A minibinder interface on bacterial UDP-N-acetylglucosamine kinase

The starting design is an 82-residue minibinder that lays its first helix across strands and a helical stretch of a bacterial UDP-N-acetylglucosamine kinase, while its third strand runs beside a target loop. All structures here are modelled, and every effect on binding is a prediction drawn from them, not a measurement.

The target sequence is: MNPPPVARPQVAVLAGINGAGKTTASQHLLREALRVPSFTNADAIARGLNALDVESVAVKAGRVMLDHLHELAAARQSFAFETTLSGRAYAPWLRQLVRDGYAVHLLYYWLESADVAISRVAERVRAGGHHLPDDTVRRRYARSVRNFLELYRPVVTTWQVYDNTHGARRLIAFNNGYFDTVLDHDLWDRFHRSANDGGTIHSAGE

The starting binder is: MTRREFAEAILRFFLEDLARVMGISFEELEAFVERAQAEAATGDPDARVQRKRFGDWILTAIFVPDPALGFVPKLPLVREPR

Predicted structure:
Amino acid sequence: MNPPPVARPQVAVLAGINGAGKTTASQHLLREALRVPSFTNADAIARGLNALDVESVAVKAGRVMLDHLHELAAARQSFAFETTLSGRAYAPWLRQLVRDGYAVHLLYYWLESADVAISRVAERVRAGGHHLPDDTVRRRYARSVRNFLELYRPVVTTWQVYDNTHGARRLIAFNNGYFDTVLDHDLWDRFHRSANDGGTIHSAGE
Amino acid sequence: MTRREFAEAILRFFLEDLARVMGISFEELEAFVERAQAEAATGDPDARVQRKRFGDWILTAIFVPDPALGFVPKLPLVREPR
Repeated sequence: MNPPPVARPQVAVLAGINGAGKTTASQHLLREALRVPSFTNADAIARGLNALDVESVAVKAGRVMLDHLHELAAARQSFAFETTLSGRAYAPWLRQLVRDGYAVHLLYYWLESADVAISRVAERVRAGGHHLPDDTVRRRYARSVRNFLELYRPVVTTWQVYDNTHGARRLIAFNNGYFDTVLDHDLWDRFHRSANDGGTIHSAGE
Repeated sequence: MTRREFAEAILRFFLEDLARVMGISFEELEAFVERAQAEAATGDPDARVQRKRFGDWILTAIFVPDPALGFVPKLPLVREPR
């Protein structure tokens, strides 16, 4: 008799710029998936990756998290992690996970403007978080959206985009493994525009 | 089975937000998906794609075979006001 088939291992990637609501969402998802013990002790390191996009100063903390994720993947365990997606490094690894039989789900938490993101970072600094300069937040905000659209969407199994600007998350577009569905066309247009440095003033001498 | 439970938690997480967009209760949406999945699991090929209108929305449940989970729903949603 053949053994029963085994379910695909799962990865949930909770993504978005600092302050976009990834941590609240990951706690909700964790409560729904309480049977995944491999979540333990990765949370602080996973959140550290949001602040550690720059290469050399932050590489050690990011490397520890990556080593742990690689161990979980080698063991074919299901897991979740948080990332800003402002870096490009996860894309080839997630692609390989899908090729190796993982279902990879990308849940993207978006804020409608960089100014909202700056405000959310300021709130976290008041609560004891590390400060980021405003122009760093603006660059990472635009880069994260661009990387989501151009680099990460093509490699994951499913994706969802949430607008979390107004206190309750709102699903605006998704792909559940078939084709893209847009639920709010105005917000989806704004999402696409936020990938561009549309605040650059070309008429000012450029 | 933690993989199955994780996959189900991801689906429930998604359905909560989808129902909110549609303006219906999570329970109403879940009942449709569960009934449709049970019908697809009978092996009837006509049950692999099931549509239902919820107000201004048309939800299409497309059930893709999965060796371990039976059938996995894909849930395209289209706004089509009456």

Along the binder's first helix, Arg3 meets target residues Ala7 to Pro9, Phe6 rests on target Gln10, Ala12, Ser78 and Phe79, and Ile10 lies against target His105. Further along, binder Phe13 and Phe14 cover partly hydrophobic patches, and binder Asp17 pairs with target Arg169. In the third strand, binder Pro73 and Lys74 hydrogen bond to target Asn176.

Round 1 applies R4V/R20W/L77N, and predicted affinity is far lower than for the start, which remains the incumbent, or best design so far. Originally, binder Arg4 grazes target Ala7, binder Arg20 sits near the like charge of target Arg169, and binder Leu77 rests on target Leu183. The variant cannot be placed reliably on the target. Trading a hydrophobic leucine for a polar amide is a plausible cost, but the three effects cannot be separated.

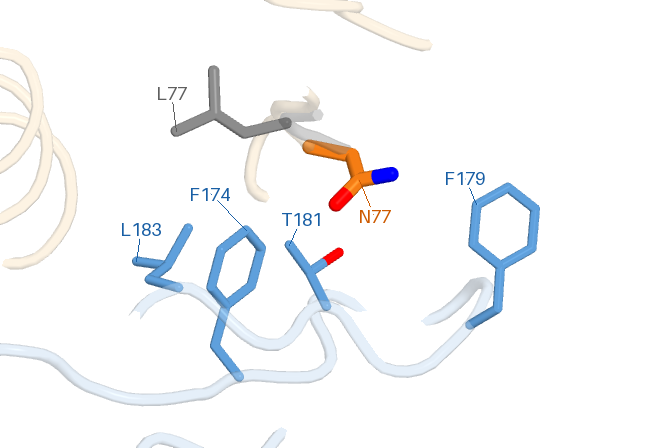
L77N is laid onto the earlier pose near target Phe179, Thr181 and Leu183, with the old side chain in gray, the new one in orange and target residues in blue. The close-ups each come from a single predicted structure, whose polar contacts are dashed; only those that persist from model to model count as bonds in the text.

In round 2, F14N/E16R/L77Y has a strongly negative predicted effect. Binder Phe14 had covered target Gln160, Leu171 and Phe174, and binder Leu77 had met target Leu183. Arginine at binder position 16 might be expected to suit nearby target Glu32 better than glutamate does, yet no dependable binding mode emerges. The loss of the aromatic ring at position 14 may contribute, although it is not tested alone.

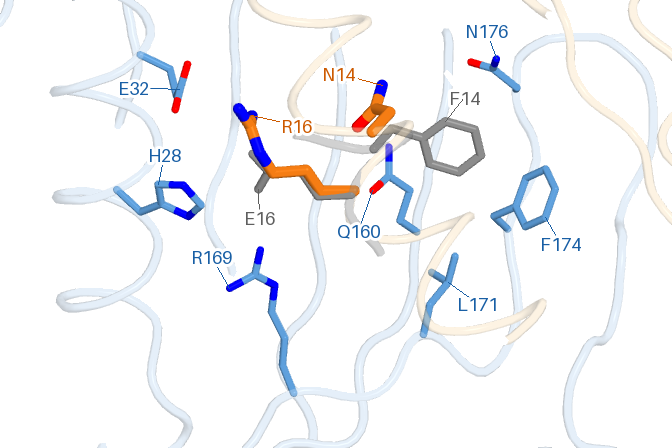
F14N and E16R are superimposed on the earlier pose, with target His28, Glu32, Gln160, Leu171 and Phe174.

Round 3 makes the single edit F13M, which leaves predicted affinity about the same and is not kept. The binder's phenylalanine reaches target His28, Leu29, Leu107 and Arg169, whereas methionine retains only His28 and Leu29. Binder Val21 meanwhile gains contact with target Leu171. A flexible hydrophobic side chain appears to be an adequate substitute for the ring.

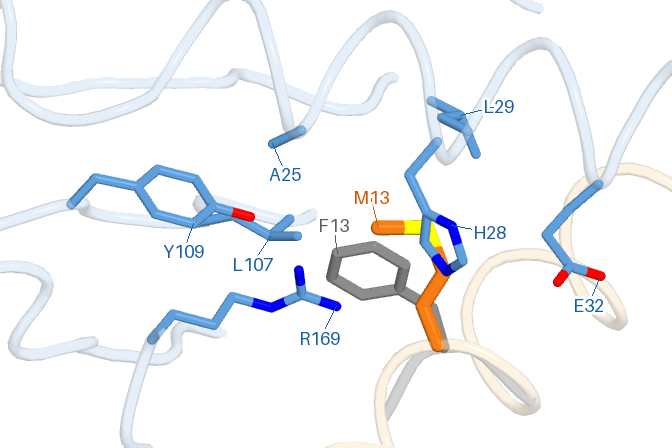
F13M is shown among target His28, Leu29, Leu107 and Arg169.

L18D, in round 4, is far inferior by the score. Binder Leu18, on the first helix, only brushes target Leu171, Phe174 and Leu183, but with aspartate the complex has no well-defined arrangement. A carboxylate is probably costly beside these hydrophobic residues, and the leucine may also support the binder's own fold.

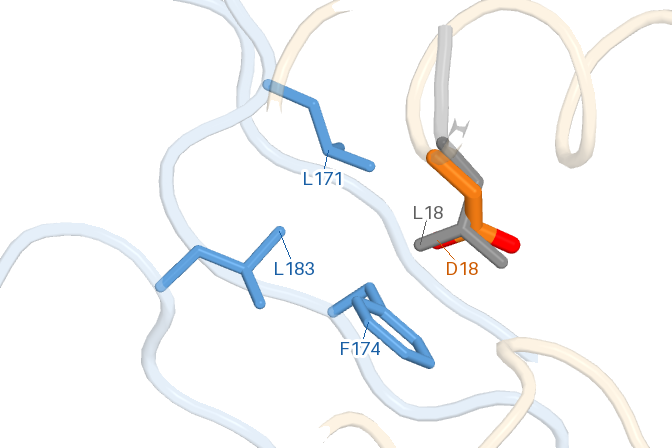
L18D is laid onto the earlier pose beside target Leu171, Phe174 and Leu183.

Round 5 introduces E5W, and predicted affinity is lower. Neither side chain at this first-helix position touches the target consistently. The losses appear among its neighbours: binder Arg3 leaves target Pro9, binder Phe6 leaves target Ala12, and binder Ala7 leaves target Gln10. The bulky indole may therefore act indirectly, by changing how the start of the helix sits.

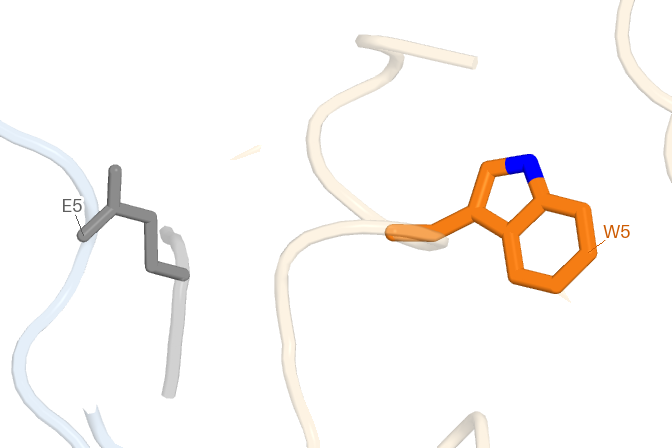
E5W is shown with the old binder laid onto the new pose and no target residue close enough to draw.

The predicted effect of P73Y in round 6 is large and negative. Binder Pro73 makes a backbone hydrogen bond to target Asn176, a residue that the tyrosine only skims. New contacts from binder Leu18 and Val21 to target Leu171, and from binder Leu69 to target Arg8, do not compensate. Proline's restricted backbone may help hold the third strand in a shape that fits the target loop.

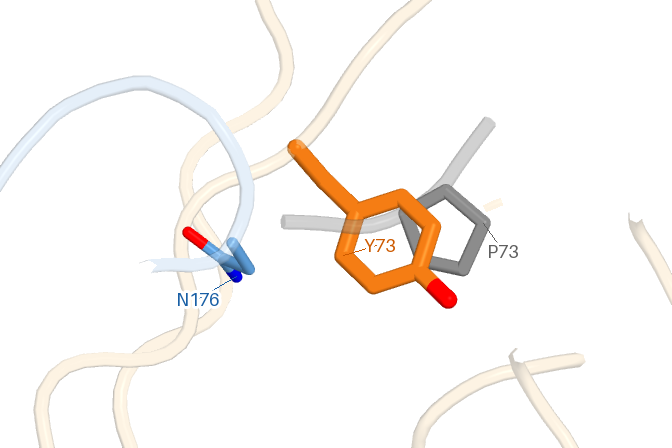
P73Y appears next to target Asn176.

With F14W in round 7, the design is inferior by the score. Tryptophan keeps the contacts of binder Phe14 with target Gln160 and Phe174, but reaches target Asn176 in place of Leu171, which binder Val21 now touches. The larger ring seems to fit this site less well, though the contacts alone do not show why.

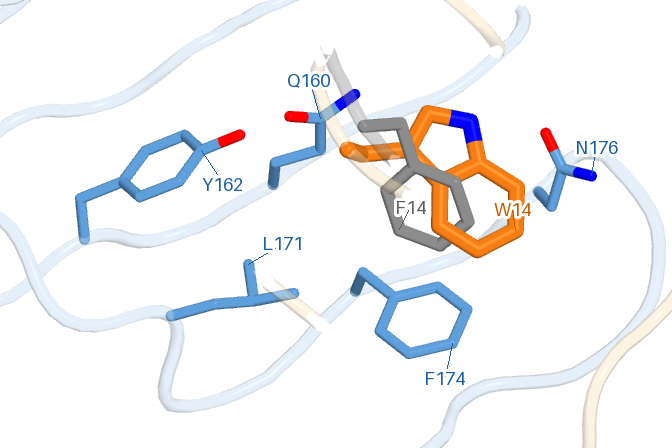
F14W is drawn with target Gln160, Leu171, Phe174 and Asn176.

Round 8 tests R3N, and predicted affinity is higher, so this variant becomes the incumbent. Binder Arg3 had hydrogen bonded to the backbone of target Ala7 and Arg76, bringing its positive charge close to that of Arg76. Asparagine keeps the bond to target Ala7 and the packing along target Ala7 to Pro9, and adds bonds to both the backbone and side chain of target Ser78. A short, neutral amide probably suits this site because it supplies hydrogen bonds without repulsion. Elsewhere, binder Ala68 gains target Pro5, while binder Phe14 and Asp17 draw away from target Leu171.

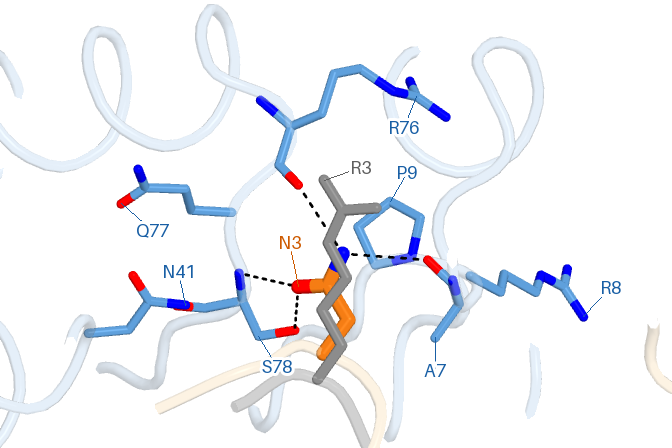
R3N is shown with target Ala7, Arg8, Pro9, Arg76 and Ser78.

Round 9 adds F14H/T42S/L75F to the Asn3 design; the predicted effect is positive, and all three edits are carried forward. Binder His14 stays against target Phe174 but loses the packing with target Gln160. Binder position 42, in the second helix, has no stable target contact with either side chain, and binder position 75 remains at the fringe of target Phe174 and Asn176. Binder Asp17 gains a hydrogen bond to target Tyr162 while losing its packing against target Arg169. That bond may contribute, but no single edit can be credited.

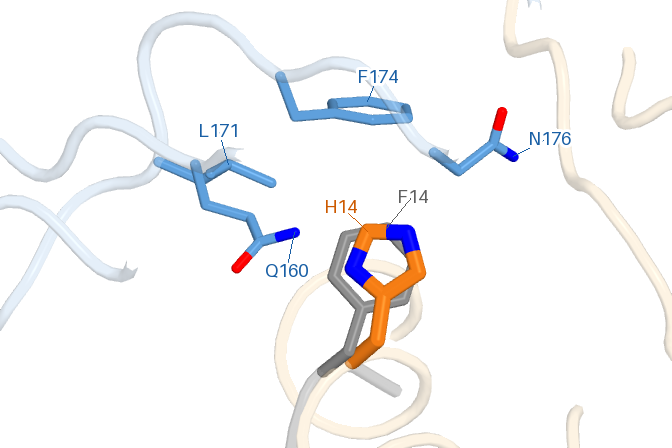
F14H is seen near target Gln160, Leu171, Phe174 and Asn176.

In round 10, A9R is roughly level with the incumbent by the score and is not adopted. Binder Ala9 lies against target Ala33 and Leu34. Arginine instead forms a salt bridge with target Glu32 and a hydrogen bond to the backbone of target Leu30. These polar interactions may do little more than repay the lost packing and the cost of ordering a long side chain.

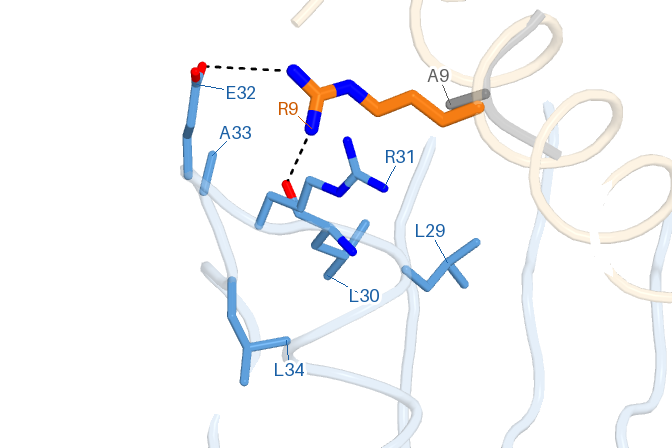
A9R is drawn beside target Leu30, Glu32, Ala33 and Leu34.

Predicted affinity is much lower with F13E, the edit of round 11. Binder Phe13 had been seated among target His28, Leu29, Leu107 and Arg169, and the glutamate variant yields no trustworthy placement. Since methionine was tolerated here, the site seems to require hydrophobic bulk, for which a possible charge pair with target Arg169 is no substitute.

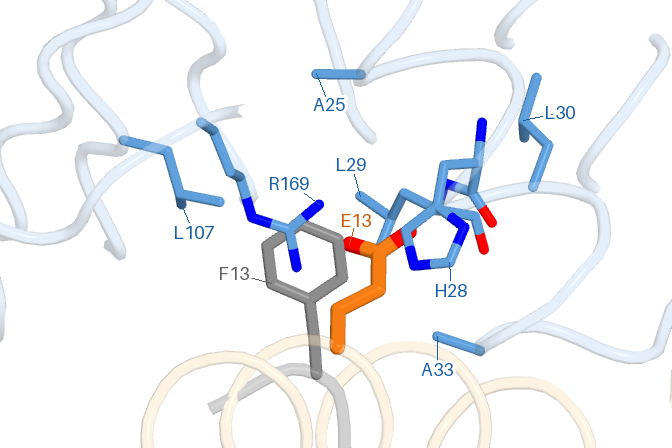
F13E is superimposed on the earlier pose among target His28, Leu29, Leu107 and Arg169.

Round 12 brings D17I, which is far inferior by the score. Binder Asp17 hydrogen bonds to target Tyr162 and forms a salt bridge with target Arg169. Isoleucine can do neither, and makes only glancing contact with target Gln160, Tyr162 and Leu171. Binder Asn3, Phe6 and Phe13 also lose some packing, which suggests that the polar interactions at position 17 help to position the whole helix.

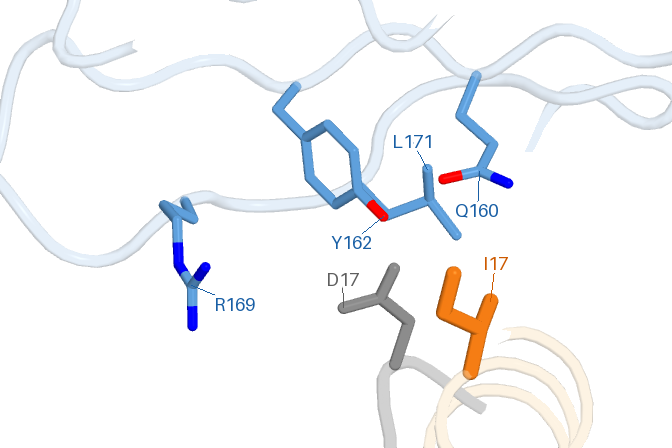
D17I is shown with target Gln160, Tyr162, Arg169 and Leu171.

Round 13 restores the original leucine through F75L, and the predicted effect is positive, giving a new incumbent. Both side chains at binder position 75 only graze target Phe174 and Asn176, but with leucine, binder Leu77 regains its contact with target Leu183. The smaller residue may let the third strand settle more closely. This also suggests that the gain in round 9 came despite L75F.

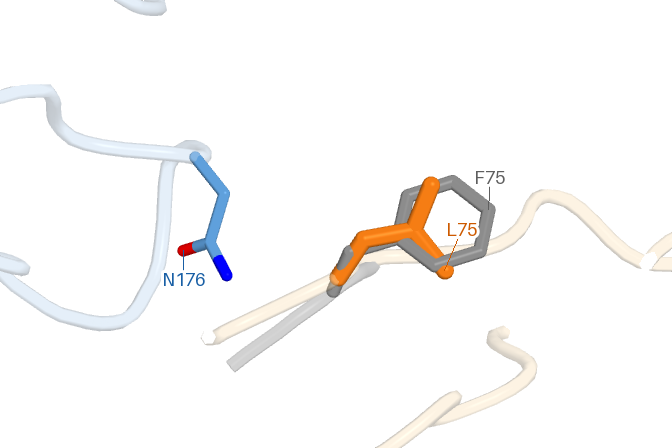
F75L appears beside target Asn176.

P76S, in round 14, is superior by the score and is carried forward. Binder Pro76 had rested on target Phe179, while serine only lightly touches target Phe174, Asn176 and Thr181. Its neighbour, binder Leu75, gains a backbone hydrogen bond to target Asn176, although binder Asp17 and Ala68 lose contact with target Leu171 and Val6, respectively. Removing the proline plausibly frees the strand to pair with the target. The contrast with P73Y suggests that each proline must be judged by its setting and its replacement.

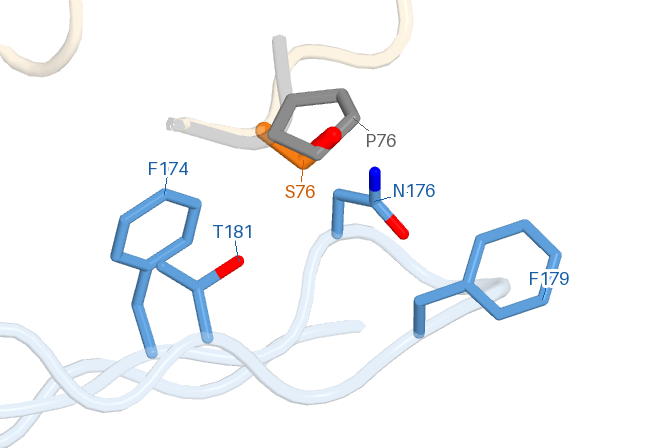
P76S is drawn with target Phe174, Asn176, Phe179 and Thr181.

Round 15 tries D17N, with an essentially neutral predicted effect, so aspartate stays. Binder Asn17 gives up the salt bridge but hydrogen bonds to both target Tyr162 and Arg169, and binder Arg20 gains a bond to the backbone of target Arg169. Taken with D17I, this implies that hydrogen bonding matters more here than a formal negative charge.

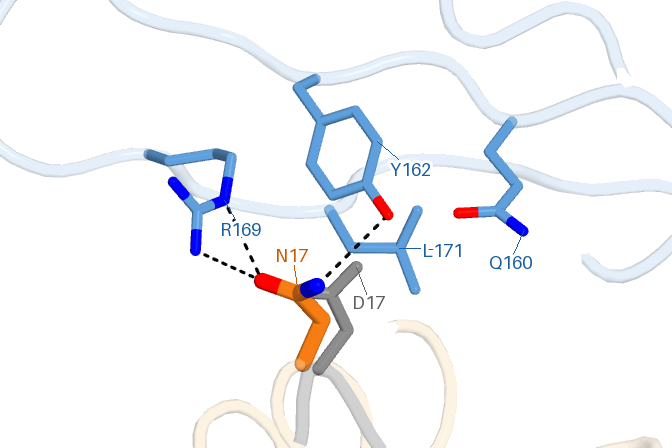
D17N is seen with target Gln160, Tyr162, Arg169 and Leu171.

The reversion H14F in round 16 leaves predicted affinity about where it was, and histidine is retained. In the incumbent, binder His14 merely brushes target Gln160, whereas phenylalanine packs against target Gln160 and Phe174. The extra contact brings no evident benefit, and the near equivalence gives no reason to credit histidine alone for round 9.

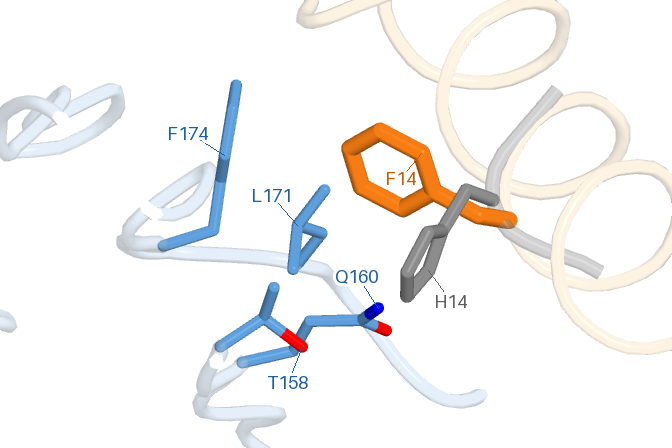
H14F is shown near target Thr158, Gln160, Leu171 and Phe174.

Round 17 combines A7L/E16D/K74R, which is comparable to the incumbent by the score and is not kept. Binder Leu7 touches target Gln10, as the alanine did. Binder position 16 exchanges a hydrogen bond to target His28 for a salt bridge with target Arg169. Binder Arg74 keeps the lysine's contacts with target Asn176 and Tyr178, adding target Thr158 and a bond to the Asn176 backbone, while binder Leu77 loses target Leu183. The edits may each be neutral, or their effects may cancel.

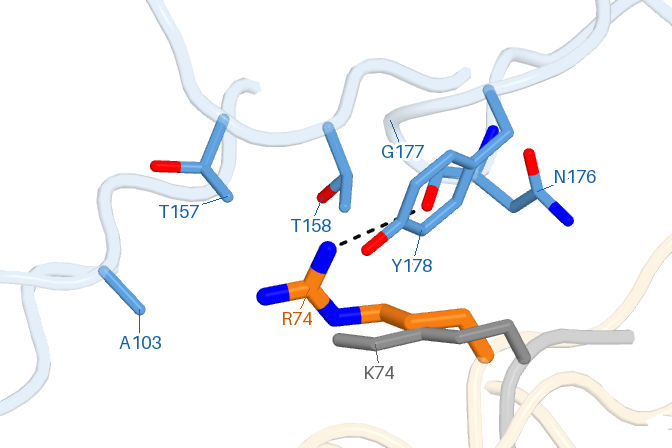
K74R is drawn with target Thr158, Asn176, Gly177 and Tyr178.

In round 18, L77I has no appreciable predicted effect, and the incumbent stands. Either side chain at binder position 77 lies against target Leu183, so this hydrophobic contact seems indifferent to where the chain branches.

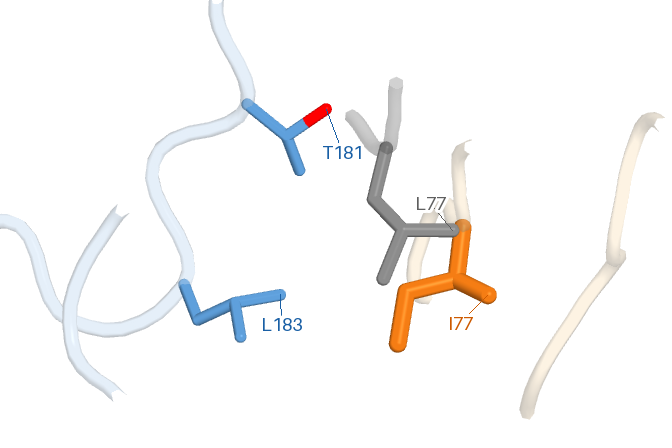
L77I appears beside target Thr181 and Leu183.

The best design overall is that of round 14, which differs from the start by R3N/F14H/T42S/P76S. Its predicted affinity is far higher than that of the starting design, and its interface is modelled with confidence.

Its sequence is: MTNREFAEAILRFHLEDLARVMGISFEELEAFVERAQAEAASGDPDARVQRKRFGDWILTAIFVPDPALGFVPKLSLVREPR

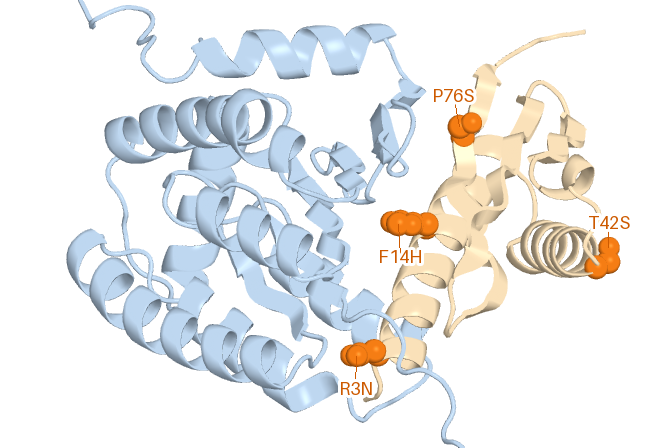
The whole final complex is shown with the target in pale blue, the binder in pale orange and the side chains that differ from the start as orange spheres.

Against this target, the predictions favor a helix with a hydrophobic face held between two polar anchors. At binder position 3, they prefer a short, neutral amide that bonds to target Ser78 over an arginine near target Arg76. At binder position 17, aspartate or asparagine can engage target Tyr162 and Arg169. Between these anchors, binder position 13 needs a hydrophobic side chain such as phenylalanine or methionine, and position 14 accepts histidine or phenylalanine. Binder Phe6 and Ile10 also carry packing in both the starting and final models, though neither is varied.

In the binder's third strand, the predictions favor proline at 73, leucine over phenylalanine at 75, and serine over proline at 76, a combination that allows a backbone bond to target Asn176. Leucine or isoleucine at binder position 77 covers target Leu183. The predictions disfavor acidic residues at binder positions 13 and 18, a hydrophobic replacement at 17, tryptophan at 5 or 14, and tyrosine at 73. Additional salt bridges bring no clear predicted gain in the variants tried.